# Side-chain replacements in a nanobody designed against a DUF2384 protein

The target is a DUF2384 domain-containing protein from Rhizobiaceae.

Target sequence: MRTSANMPIRQRLEVASHGQIHSYNGTTVLELTKLGFSVEELHRFVAPRRTLARRIANGEPLTIGENDGALRVARVMKLAERVFGDIGRAQKWLRKPNRGMQGIVPIDLLEAESGAVLVEQALHQIDHGIYV

Starting nanobody, numbered sequentially rather than by an antibody scheme: QVQLQESGGGLVQAGGSLRLSCAVSGSGGRLLMVGWYRQAPGKQREFVASIYSDGSISYRDSVKGRFTISRDNAKNTVYLQMNSLKPEDTAVYYCNAIFYDEDEDEDLREYWGQGTQVTVSS

Backbone model:
Amino acid sequence: MRTSANMPIRQRLEVASHGQIHSYNGTTVLELTKLGFSVEELHRFVAPRRTLARRIANGEPLTIGENDGALRVARVMKLAERVFGDIGRAQKWLRKPNRGMQGIVPIDLLEAESGAVLVEQALHQIDHGIYV
Amino acid sequence: QVQLQESGGGLVQAGGSLRLSCAVSGSGGRLLMVGWYRQAPGKQREFVASIYSDGSISYRDSVKGRFTISRDNAKNTVYLQMNSLKPEDTAVYYCNAIFYDEDEDEDLREYWGQGTQVTVSS
């Protein structure tokens, strides 16, 4: 029998981290609305409109890229909630043009991982800059 | 056109109970989820409970064990039984529903009720 060392590194990380990597499927992706996102906003971050609707209606698994989009949004929003103390304030911050980002609206950066990192950096600066 | 009609709100003493109802009418496709949110004055709206078409249920941690969501498919109605009410539960409670529109668009449609006031006095 082959050992786990022969599996692709991503697959080995999922096996080794059992229960540490959160994964969404069509049924659970609606949990993002508990973080203050509308259903219509999910198609920006997760999957195109018809595809997302079908995945949710039929409980279909998300693709790796779709799941990465859902996890990205959840990750950034959970950090924002911690920084601002509640979902509503976090959502308001995400939707306002940000002077430190040259007027970019932070939520618009969440469509890609590189943008999400910039938003997280800004949130960490708020969290630490207030105290520095 | 889908309409959500909430009922059952009111004034109750702390420790008391209320049962909210959300009657879902109209045709918007396949009903995927019905949920309850609440909003206290000066606060942001927050999730309370949801029930999915497959019967799975989710609650806000602060209401677990006190609130129960249920569905009567024959009446197309979702209930929120609220027991052991606390002054902190005072809010306007909103019903929320998500449908899958299987028609040409194959899209998700989200609907909200107008809200019902729950007031818990100490």

All structures and binding effects described here are computed predictions, not measurements.

1. The first candidate carries E110->Y in the binder's CDR3, where the glutamate rests against target V39. The predicted effect on binding is unfavorable, and the starting design remains the baseline. No reliable pose emerges, though an aromatic ring may be too bulky here.

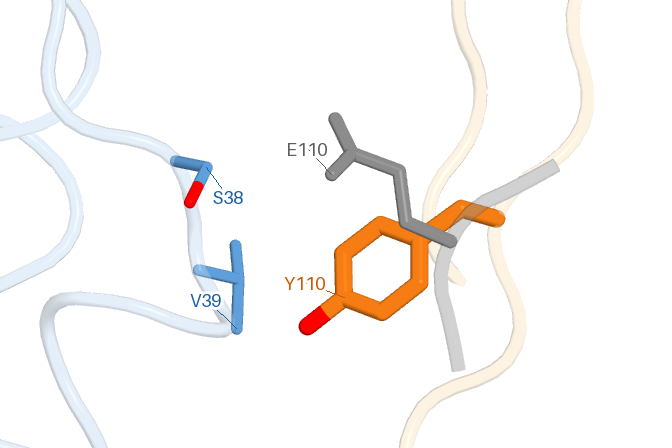
E110->Y near target S38 and V39, with the old side chain gray, the new one orange and target residues blue. Only one of the repeated predictions is pictured each time, with dashes for its possible hydrogen bonds; the description keeps to bonds found in a majority of the models.

2. R30->N/I98->L alters a CDR1 arginine that hydrogen-bonds to target N58 and a CDR3 isoleucine lying against target L30 and V39. The modelled verdict is a greatly impaired binder, which is set aside. Its placement is uncertain, and either the shorter reach of asparagine or the different branching of leucine could be responsible.

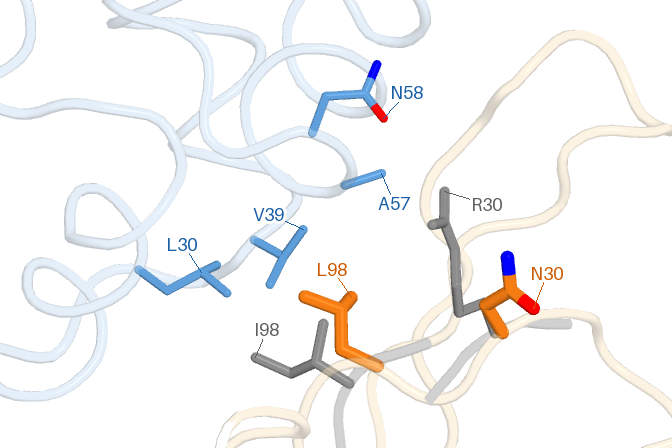
R30->N/I98->L with target L30, V39, A57 and N58.

3. R30->P changes only the binder's hydrogen-bonding partner for target N58. Predicted affinity falls sharply, and the baseline stands. The complex cannot be modelled with confidence, but proline donates no hydrogen bond and may also distort CDR1.

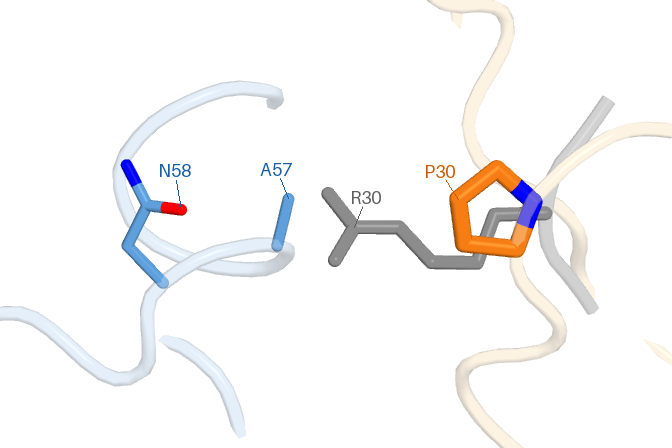
R30->P beside target A57 and N58.

4. E106->D/E110->D shortens two CDR3 glutamates, the first grazing target R49, R50 and A53, the second touching target V39. The expected effect is unfavorable, so neither is kept. No dependable pose results. Since both charges are preserved, side-chain length or backbone preference probably matters at one or both sites.

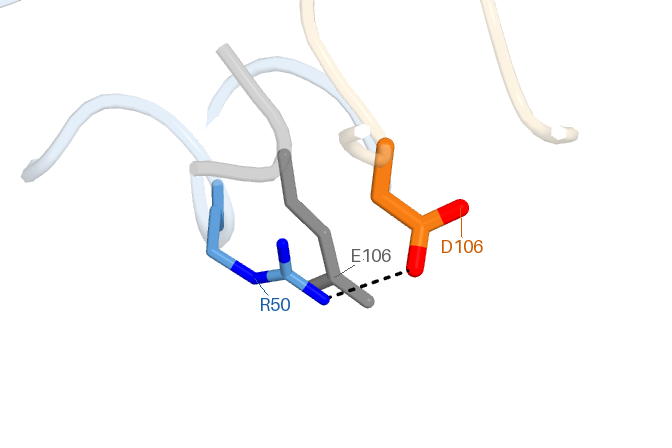
The E106->D replacement near target R50.

5. R30->H puts an imidazole in place of the CDR1 arginine that reaches target N58. The candidate is predicted to be much impaired and is dropped. Its pose is unresolved. Histidine can form hydrogen bonds, but it is shorter and mostly neutral, so polarity alone seems insufficient.

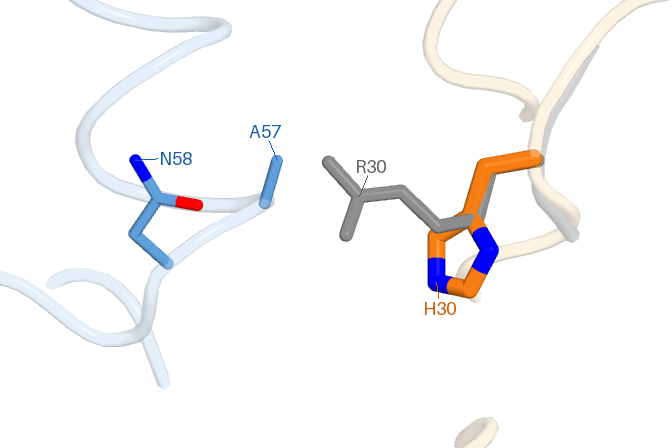
R30->H beside target A57 and N58.

6. Y52->F/D107->F replaces a CDR2 tyrosine, which touches target L30 and hydrogen-bonds to E31, and a CDR3 aspartate, which forms a salt bridge with target R49. Computed affinity drops steeply, leaving the baseline unchanged. Phenylalanine can make neither polar interaction, but with two changes and no trustworthy pose, the cost cannot be apportioned.

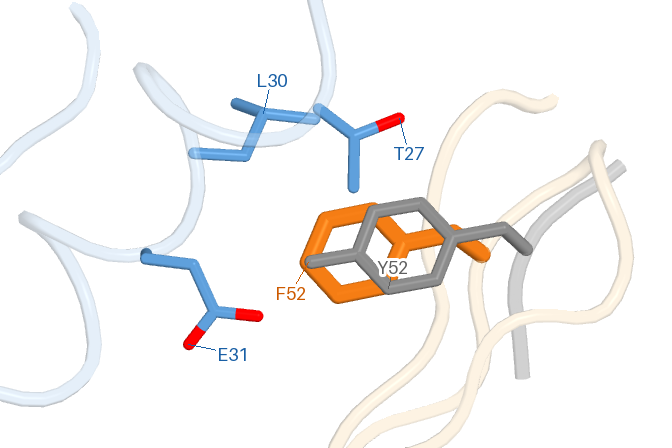
The Y52->F replacement with target T27, L30 and E31.

7. E110->S substitutes a small, neutral residue for the CDR3 glutamate against target V39. The predicted effect is favorable, and this candidate becomes the baseline. The serine only brushes target V39 and E40, while binder S50 gains a hydrogen bond to target K34 and binder L108 reaches target I56. Removing bulk, and a negative charge near E40, may let the binder settle more closely.

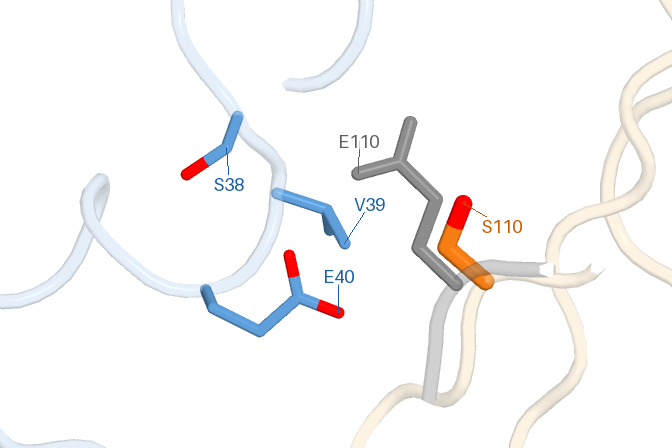
E110->S with target S38, V39 and E40.

8. R30->Y/M33->H changes two CDR1 residues. The arginine now lies against target A57 and hydrogen-bonds to its backbone as well as to N58, while the methionine skims target L30 and T33. The verdict is a far weaker predicted binder, which is not retained. No credible pose is found. Losing the arginine would fit the earlier results, although the histidine may contribute.

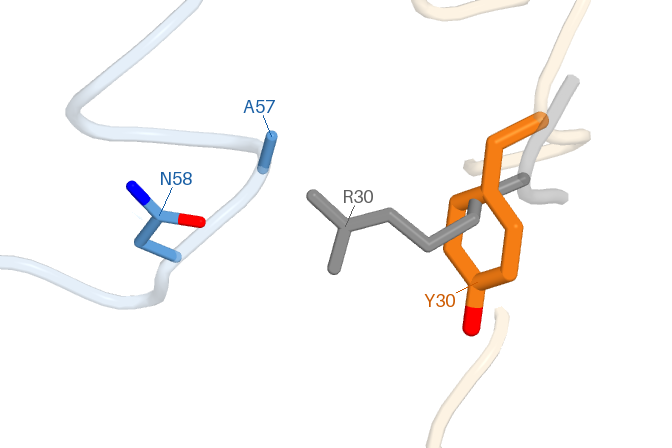
The R30->Y replacement beside target A57 and N58.

9. S50->A removes the CDR2 hydroxyl that hydrogen-bonds to target K34. Modelled affinity falls, and the serine stays. Alanine makes no lasting contact, and a new hydrogen bond from binder S58 to target E31 apparently does not compensate. A polar group seems preferable beside the lysine.

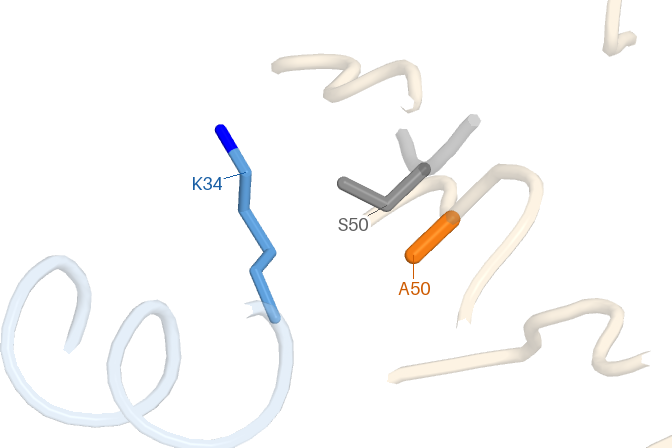
S50->A next to target K34.

10. Y100->D exchanges a CDR3 ring that covers target A53, R54 and A57 for a short acid. The computed effect is strongly unfavorable, and the baseline holds. The candidate has no well-defined pose. Although aspartate might pair with R54, the two alanines probably call for a broad, largely nonpolar partner.

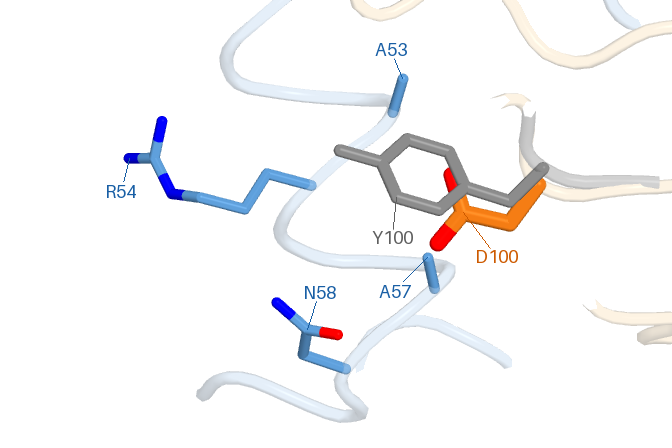
Y100->D laid onto the earlier design's pose, with target A53, R54, A57 and N58.

11. L108->P replaces the CDR3 leucine nestled among target V39, A53 and I56. The result is predicted to be a severely impaired binder, so leucine is retained. Its position on the target is uncertain. Proline would likely fill this hydrophobic patch poorly and could bend the loop.

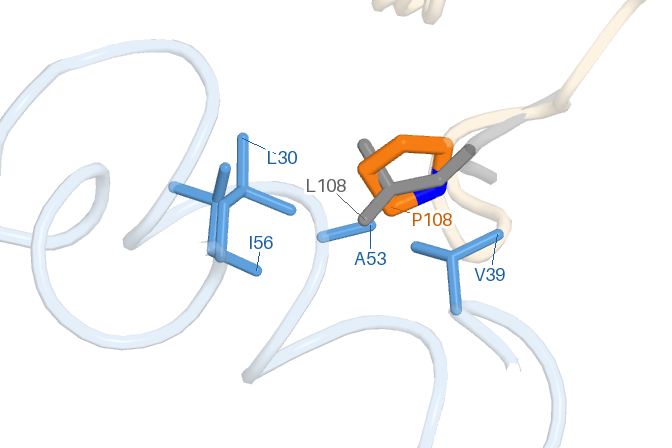
L108->P laid onto the earlier design's pose, with target L30, V39, A53 and I56.

12. Y52->D/E106->G alters CDR2 and CDR3 together. The tyrosine now touches target T27, L30 and K34 and hydrogen-bonds to E31 and K34, whereas the glutamate only grazes target R50 and A53. Predicted affinity rises, and both replacements enter the baseline. D52 makes no persistent contact and G106 remains marginal, but binder M33 now packs against target L30, and binder D105 forms a salt bridge with target R50. Removing the ring may make room, or glycine may relax CDR3; neither can be credited alone.

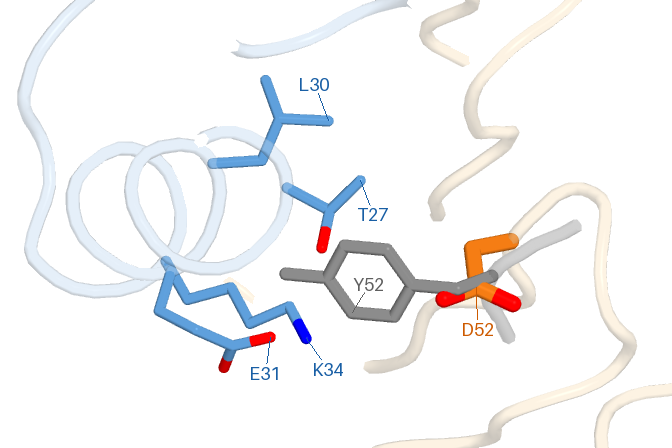
The Y52->D replacement with target T27, L30, E31 and K34.

13. S110->Y replaces the CDR3 serine, whose backbone now hydrogen-bonds to target E40. The expected effect is very unfavorable, and the candidate is discarded. Tyrosine leans on target V39 without that bond, and binder L108 loses target I56. The ring plausibly props the loop away from the surface.

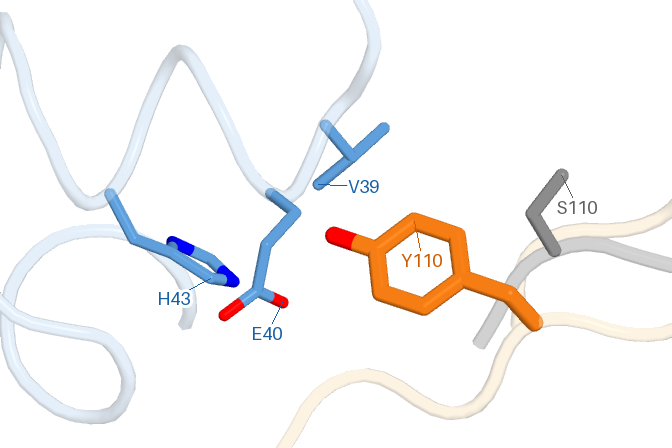
S110->Y with target V39, E40 and H43.

14. R30->H, applied to the present baseline, removes the CDR1 arginine that engages target A57 and N58. The modelled verdict is a much poorer binder, and arginine stays. Histidine finds no stable contact, binder L32 trades target A57 for L30, and binder S110 loses its bond to target E40. These wider changes suggest that the arginine helps position the whole binder.

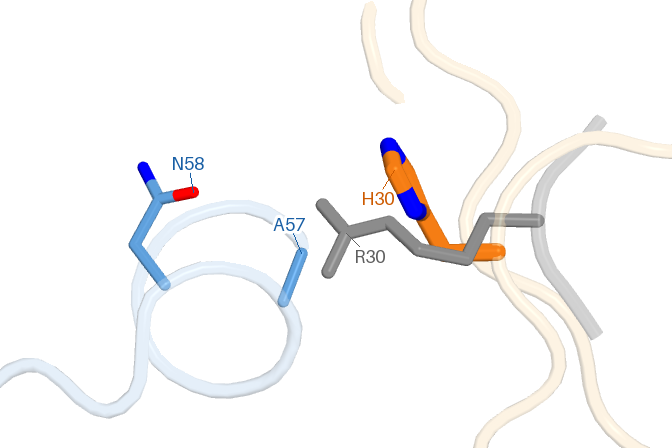
R30->H in the present baseline, near target A57 and N58.

15. S50->Q lengthens the CDR2 residue that hydrogen-bonds to target K34. Computed affinity falls markedly, so the baseline is kept. Glutamine presses against the lysine without bonding to it, while binder M33 loses target L30 and binder S110 loses its bond to target E40. Together with the alanine result, this suggests that the site suits a residue both small and polar.

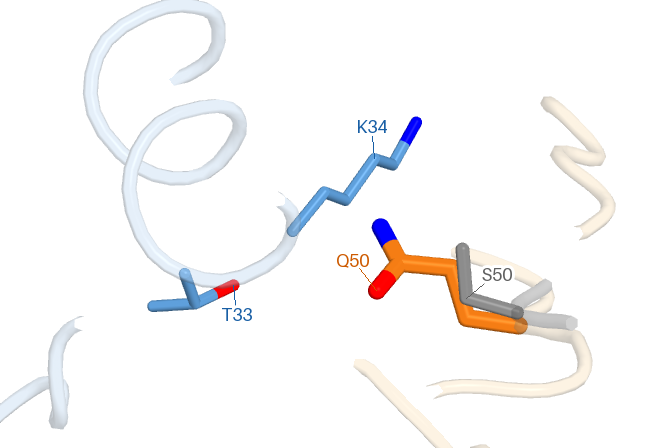
S50->Q with target T33 and K34.

16. D105->T neutralizes the CDR3 aspartate that packs against target R50 and forms a salt bridge with it. The predicted effect is favorable, making this the new baseline. T105 hydrogen-bonds to R50 through the backbone instead. Binder R109 no longer sits close to the like-charged target R49, although binder S50 loses its bond to target K34. Relief of that repulsion may outweigh the losses, but the contacts do not settle the cause.

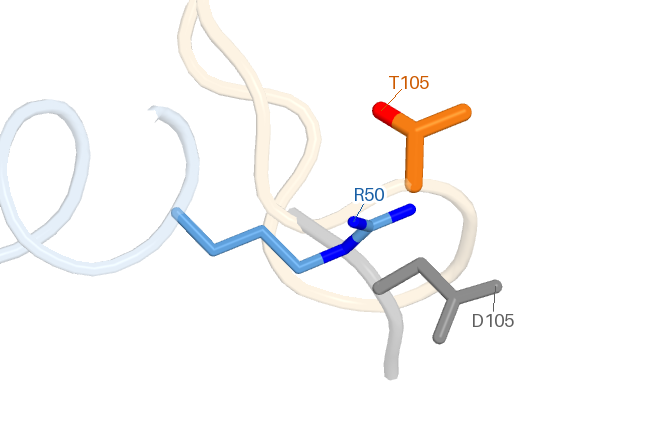
D105->T near target R50, with the old binder laid onto the new pose.

17. S110->D puts an acid at the CDR3 position whose backbone bonds to target E40. The candidate is predicted to be greatly impaired and is not adopted. Aspartate rests on target V39 without that bond, and binder T105 loses its bond to target R50. Binder M33 and S50 gain contacts with target K34, and binder I98 with target L30, apparently to little benefit. A carboxylate near E40 may displace the loop.

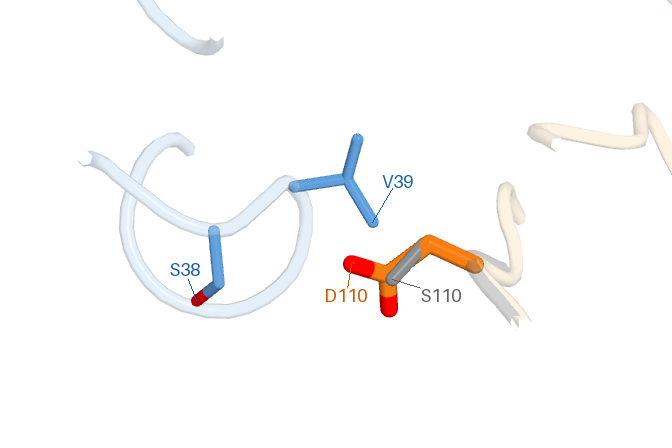
S110->D near target S38 and V39, with the old binder laid onto the new pose.

The best design is candidate 16, carrying Y52->D/D105->T/E106->G/E110->S. It has a confidently modelled interface and is predicted to bind far better than the starting nanobody.

Final sequence: QVQLQESGGGLVQAGGSLRLSCAVSGSGGRLLMVGWYRQAPGKQREFVASIDSDGSISYRDSVKGRFTISRDNAKNTVYLQMNSLKPEDTAVYYCNAIFYDEDETGDLRSYWGQGTQVTVSS

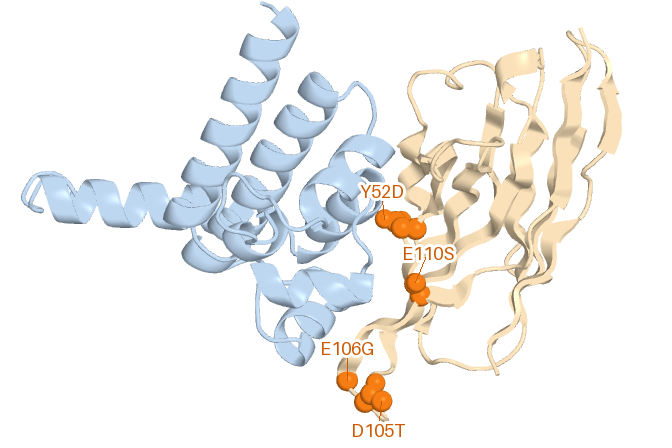
The final complex, with the target pale blue, the binder pale orange and side chains that differ from the start as orange spheres.

Against this helical surface, the predictions favor nonpolar packing bordered by well-placed polar contacts. Binder L108 covers target V39, A53 and I56, and binder Y100 covers target A53, R54 and A57, which suggests a substantial aliphatic side chain at the first position and an aromatic one at the second. Binder R30 supplies long-reaching hydrogen-bond donors to target A57 and N58, and every candidate lacking it fares far worse. Binder D107 pairs with target R49, while binder I98, M33, L32 and F47 pack against target V39, L30, A57 and K34 respectively, though none of these five was varied alone.

Elsewhere in the binder, the predictions favor small residues: serine at 50 and 110, threonine rather than aspartate at 105, and D52 with G106 as a pair. They argue against proline at 30 or 108, histidine at 30, aspartate at 100, alanine or glutamine at 50, and a ring or an acid at 110. An added contact or salt bridge appears to matter less than keeping CDR1 and CDR3 seated on the target.